# Side-chain swaps in a minibinder against the copper chaperone PCu(A)C

The binder covered a patch of strands and adjoining loops on the Burkholderiaceae copper chaperone PCu(A)C, including the C-terminal end of the chain shown. This surface mixed arginines and small polar residues with prolines and other nonpolar side chains. All structures and outcomes described here were computed, and none was measured experimentally.

Target sequence: MKSTLAVERGWARWLPSERPAAAYMILENRGAQSVDLISASSPDYAHVSVHQSVVQDGKSKMVRVRRLTVPAHGEVGLMPGGYHLMLEQARRKIAPGNTIKIELHFSDSTTLETELPVRPPASN

Starting binder, 65 residues in three helices and their loops: PPYNFESEEDMINYFREVIRELIEYARKRGLSKKEIWNEVFEIIADMYDIPLPTIKKIIDEELAR

Computed backbone of the complex, before any changes:
Amino acid sequence: MKSTLAVERGWARWLPSERPAAAYMILENRGAQSVDLISASSPDYAHVSVHQSVVQDGKSKMVRVRRLTVPAHGEVGLMPGGYHLMLEQARRKIAPGNTIKIELHFSDSTTLETELPVRPPASN
Amino acid sequence: PPYNFESEEDMINYFREVIRELIEYARKRGLSKKEIWNEVFEIIADMYDIPLPTIKKIIDEELAR
């Protein structure tokens, strides 16, 4: 089994009162071909989607990202203020100190599973 | 975006609640008012579609209480 894709430094930002959470990570690609992250899912959340935070016309906005390229021999960061996963409708009680599971689906049909620590709302 | 609001009032009420709760969490960690302001602003701006002046106004109002 080969896997050229890896998750590093993953974590989830929790918000109180069952509000949506966010997930951050670094996606690494050691392979010779770029691949795209095309969707994500979780057994812990009903809906997972990829977004990019931008500031436009004096507004903070989140733009849905259909495909997020991970360059060959490279990486892409999902970090506060940039790309992130939105996690909506938790399927169980989730709080800081817990761990959640994320499944990442790529254009080459690869699925990458990772476990993320859930952290309090602090930035970073 | 994960949120659609029926009115501006509903949007303001929603963000007032989340900002109030975030301020509470930051105060438990002993952050100064300036530090709380910056942290809450950055979190809301990262995770929501919202005018920046609206974020600032609500944070200012909630920290003054």

Design 1. D46Q+L52E, made on the starting binder, had a strongly negative predicted effect. Binder D46, in helix 2, had formed a salt bridge with target R13 and hydrogen bonds with Y24, S53 and the G81 backbone. Binder L52, in helix 3, had rested against target G58, K59 and S60. The variant could not be placed reliably, so lost charge pairing and packing were only possible causes.

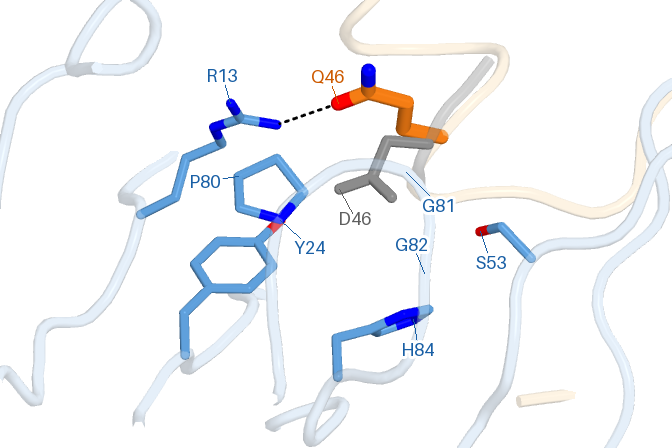
D46Q is shown with target R13, Y24 and S53, the old side chain gray, the new one orange and target residues blue. In every panel, a dashed line is a polar contact in that particular model; the discussion ignores those that don't recur across predictions.

Design 2. With E39Y+M47Q, predicted affinity decreased sharply. In helix 2, M47 had nestled among target R13, L15, A21 and A22. Glutamine kept only A22 and hydrogen-bonded to the target's P20 backbone, while binder D46 lost its salt bridge. Tyrosine at 39 touched target P121 as well as A122. A polar amide probably suited methionine's largely nonpolar site poorly, though neither swap was tested alone.

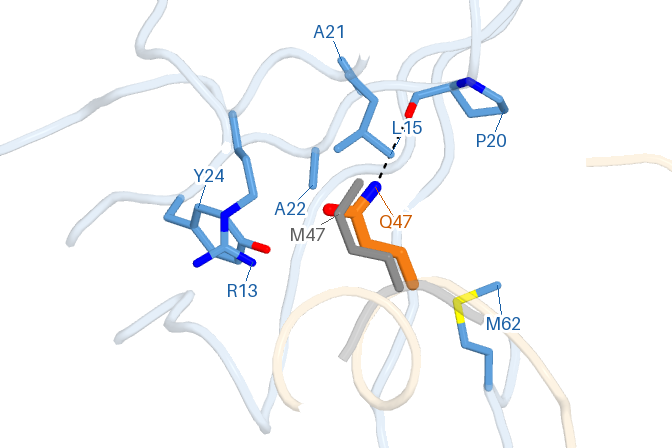
M47Q is shown with target R13, L15, P20, A21 and A22.

Design 3. E21D+I43R was predicted to destabilize the complex severely. The shorter acid in helix 1 kept its salt bridge to target R19 but lost the hydrogen bond to S17. In helix 2, I43 had lain against target R13 and P121. Arginine added hydrogen bonds to the target backbone, but repulsion from nearby R13 may have outweighed them.

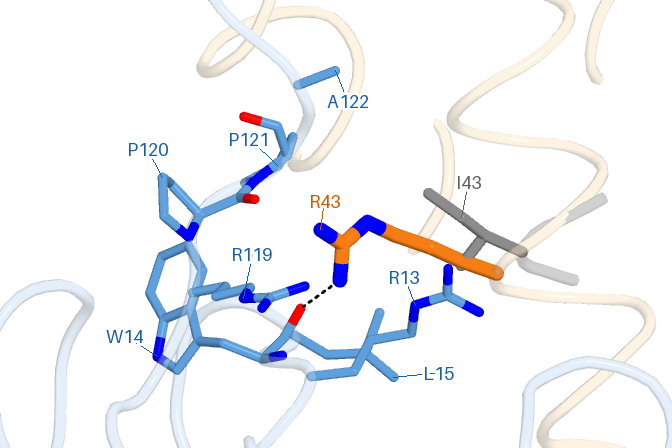
I43R is shown with target R13, W14, P120 and P121.

Design 4. P1L+L22E was predicted to be highly damaging. Binder P1 had only grazed the target, whereas L22 in helix 1 had leaned on target P121. No dependable binding arrangement emerged, perhaps because a carboxylate was costly to bury against a proline ring.

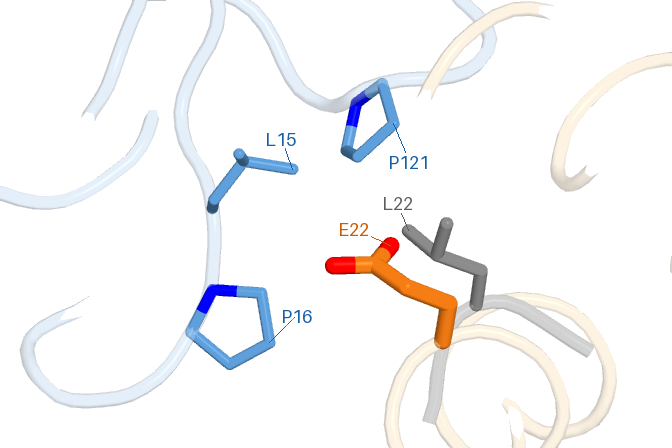
L22E is shown with target L15, P16 and P121.

Design 5. Under Y14R+D46E, the modelled interface deteriorated greatly. Glutamate, one carbon longer than aspartate, kept the salt bridge to target R13 but lost the side-chain hydrogen bond to S53. Position 14 in helix 1 still only brushed target R19, now with a like charge. Either change could have contributed.

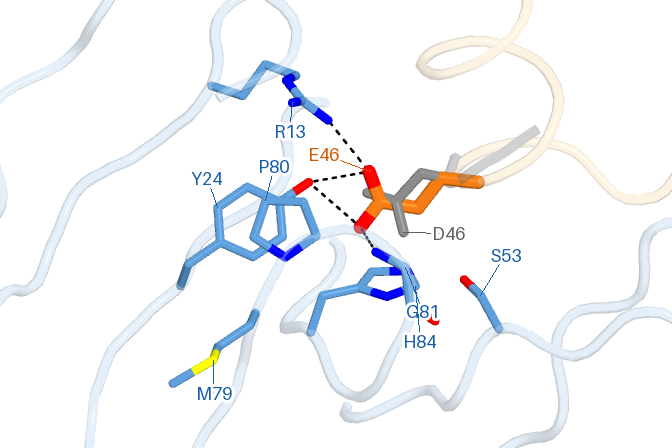
D46E is shown with target R13, Y24 and S53.

Design 6. With A26N+E42L, predicted affinity increased. Binder A26 in helix 1 had made no lasting contact, while asparagine hydrogen-bonded to the target's P121 backbone. In helix 2, leucine settled against target S123, which glutamate had hardly reached, and binder E39 gained hydrogen bonds to S123. Together the swaps appeared to secure the target's C-terminal loop, and this design became the running best.

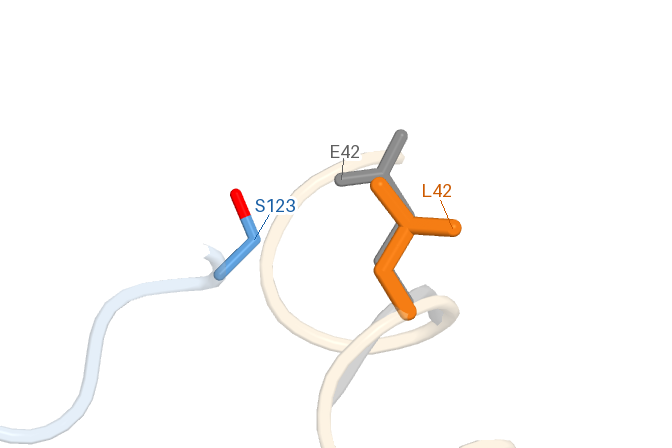
E42L is shown with target S123.

Design 7. The predicted effect of Y48L+I50K was strongly negative. In the loop after helix 2, Y48 had contacted target L15, and both residues had hydrogen-bonded to target S60 through their backbones. The swaps may have disturbed the loop's shape, but the variant's placement was too uncertain to tell.

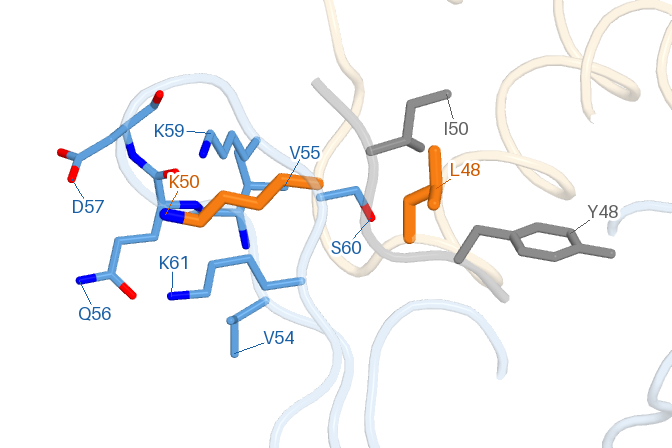
Y48L+I50K is shown laid onto the earlier design's pose, with target K59, S60 and K61.

Design 8. Y25Q+L42I was predicted to destabilize the complex markedly. Glutamine in helix 1 still met target P121, while isoleucine contacted target P80 instead of S123. Binder R29 gained contacts with target A122, but binder E21 and N26 lost their hydrogen bonds. Removing the aromatic ring or adding a beta-branched side chain may have shifted the helices.

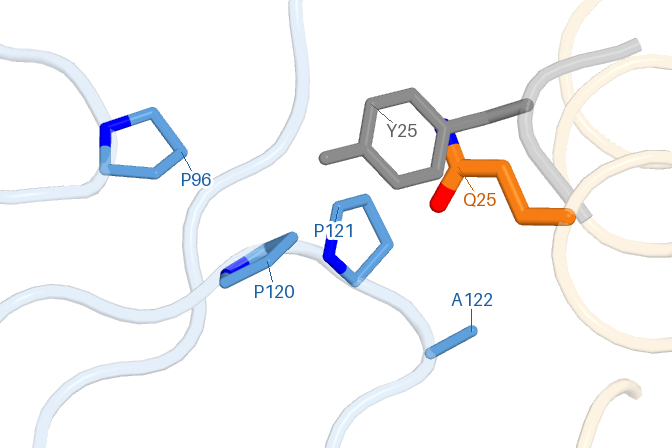
Y25Q is shown with target P120, P121 and A122.

Design 9. With P51Q+P53Y, the modelled interface improved. Glutamine, in the loop before helix 3, lay against target K59, which proline had only skimmed. Position 53 in helix 3 remained marginal to target G58, and binder Y14 gained contact with target R19. Added packing or a backbone freed from two prolines could have helped. This became the running best, carrying A26N+E42L forward too.

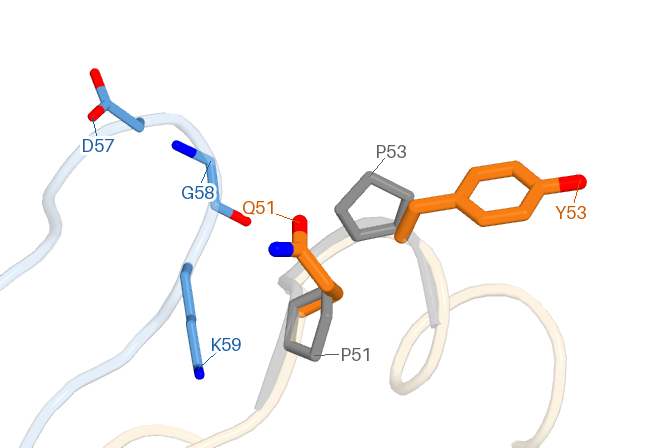
P51Q+P53Y is shown with target D57, G58 and K59.

Design 10. After E39L+I50N, predicted affinity decreased steeply. Leucine gave up glutamate's hydrogen bonds to target S123 while touching A122 and S123. Binder Y25 lost contact with target W14 and P16, as did binder L42 with target S123. Asparagine kept the backbone bond to target S60, so any harm from its polarity was probably indirect.

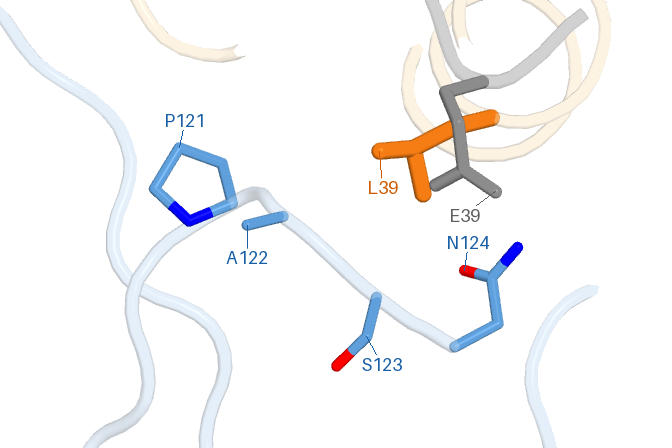
E39L is shown with target A122 and S123.

Design 11. L42F+I50V was predicted to be tolerated, with essentially no change. Phenylalanine reached target P80 and G81 as well as S123, while binder I43 lost its S123 contact. Valine preserved the backbone bond to target S60 and the position's hydrophobic character. The extra contacts brought no evident gain, and the running best stood.

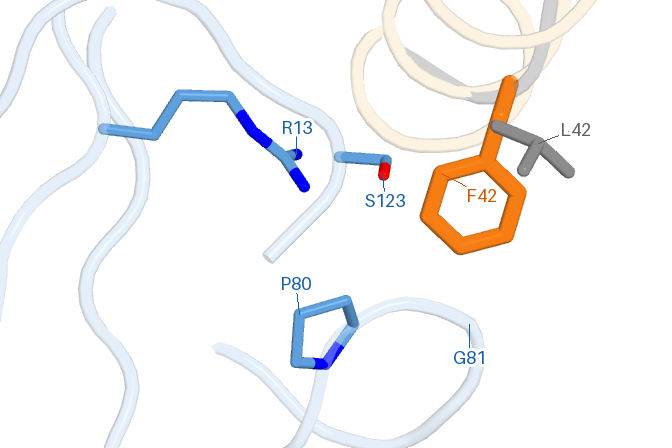
L42F is shown with target P80, G81 and S123.

Design 12. I43V+D46E had a negative predicted effect. The smaller valine no longer reached target P121, glutamate again lacked the side-chain bond to target S53, and binder N26 lost its hydrogen bond. Both swaps were conservative, which suggested that side-chain length mattered along this part of helix 2.

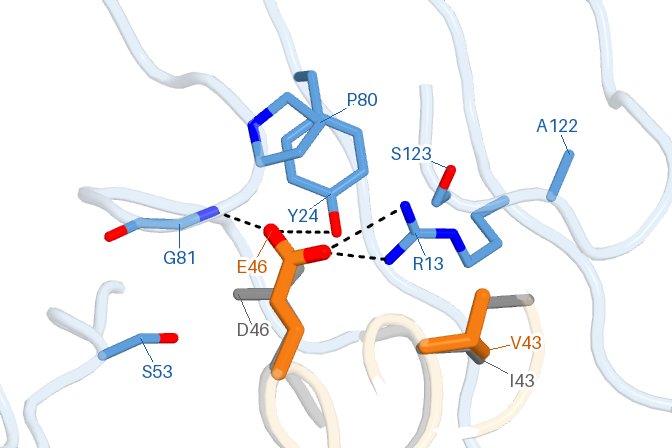
I43V+D46E is shown with target R13, Y24, S53 and A122.

Design 13. With D46E+L52A, the modelled interface deteriorated badly. Glutamate gained a hydrogen bond to target H84 but lost the R13 salt bridge and both S53 bonds. Alanine retained none of leucine's contacts with target G58, K59 and S60, and binder A45 lost its backbone bond to S60. That stretch of the target seemed to need a bulkier partner.

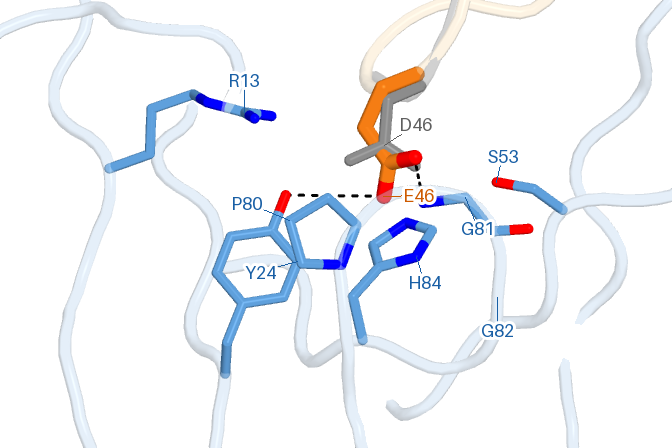
D46E is shown with target R13, Y24, S53 and H84.

Design 14. N13D+D46E was predicted to be damaging. Binder position 13, in helix 1, had no persistent target contact before or after, so contacts could not explain any part it played. Glutamate still paired with target R13 but lost the side-chain bonds to S53 and the G81 backbone, again suggesting a poorer fit than aspartate.

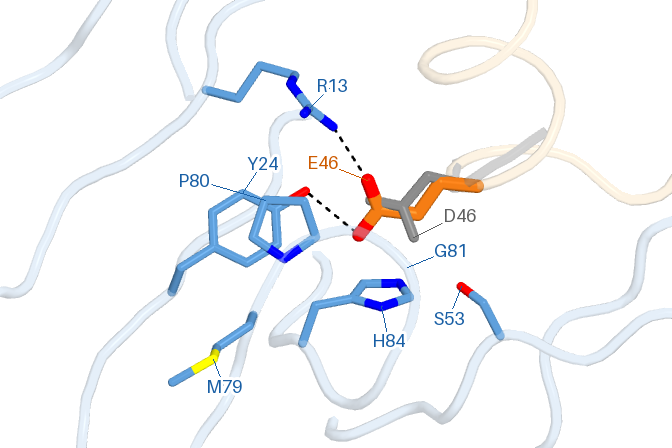
D46E is shown with target R13, S53 and G81.

Design 15. For D46E+Q51P, predicted affinity decreased greatly. Glutamate once more lacked the side-chain bond to target S53. Restoring proline loosened the contact with target K59, and binder Y14 drew away from target R19. Undoing these gains from design 9 may have compounded the cost of the longer acid.

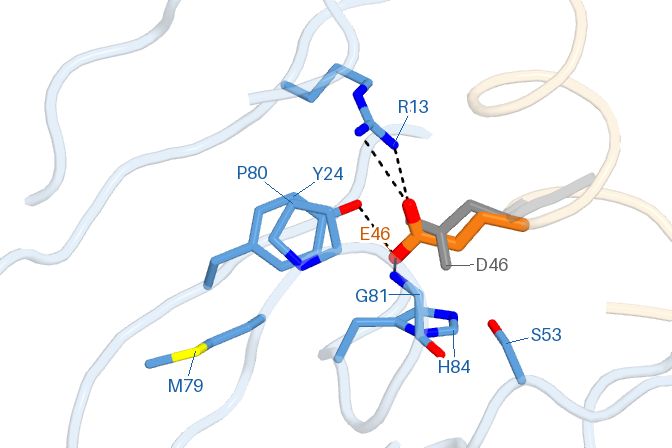
D46E is shown with target Y24, S53 and P80.

Design 16. Y14F+E39S left predicted affinity about the same. Phenylalanine only brushed target R19, and serine touched target A122 in place of bonding to S123. Binder N26 also lost its hydrogen bond. These polar contacts therefore seemed dispensable here, making their loss an incomplete explanation for designs 8 and 10. Neither swap was kept.

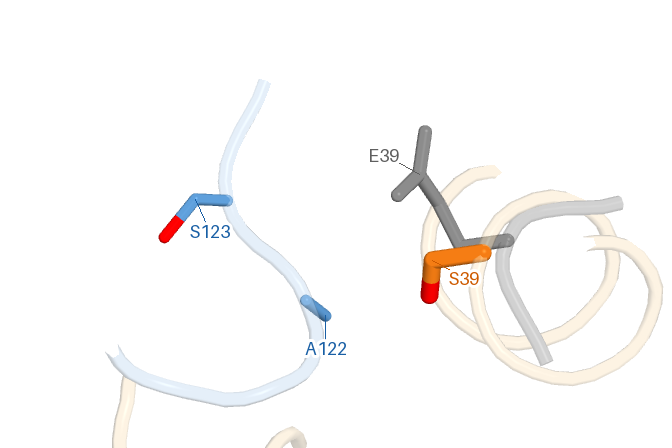
E39S is shown with target A122 and S123.

The best overall was design 9, carrying A26N+E42L+P51Q+P53Y. Its interface was modelled with confidence, and its predicted affinity was far above that of the start.

Final sequence: PPYNFESEEDMINYFREVIRELIEYNRKRGLSKKEIWNEVFLIIADMYDIQLYTIKKIIDEELAR

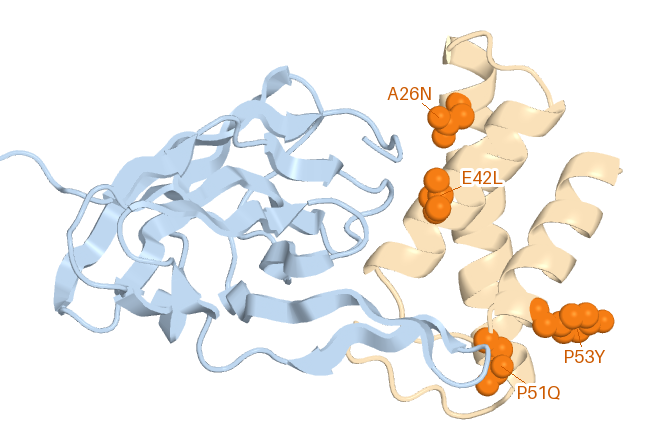
The whole final complex is shown with the target pale blue, the binder pale orange and side chains that differ from the start as orange spheres.

The predictions favored a binder with aspartate at 46, pairing with target R13 and hydrogen-bonding to Y24, S53 and G81, flanked by hydrophobic I43 and M47. In helix 1, they favored keeping acidic E17 and E21 beside target R19, and the nonpolar surfaces of L22 and Y25 against target P121. Hydrophobic residues at binder 50 and 52 accompanied backbone pairing with target S60 and G58, with valine acceptable at 50. Gains came in pairs around this core: asparagine at 26 with leucine at 42 along the target's C-terminal loop, and glutamine at 51 with tyrosine at 53 near target G58 and K59.

Because every swap had a partner, single-position preferences remained inferences. Within that limit, the predictions disfavored lengthening or neutralizing binder D46, placing a positive charge beside target R13, shrinking binder I43, Y48 or L52, and putting strongly polar side chains at binder positions 22, 25, 47, 50 or 52.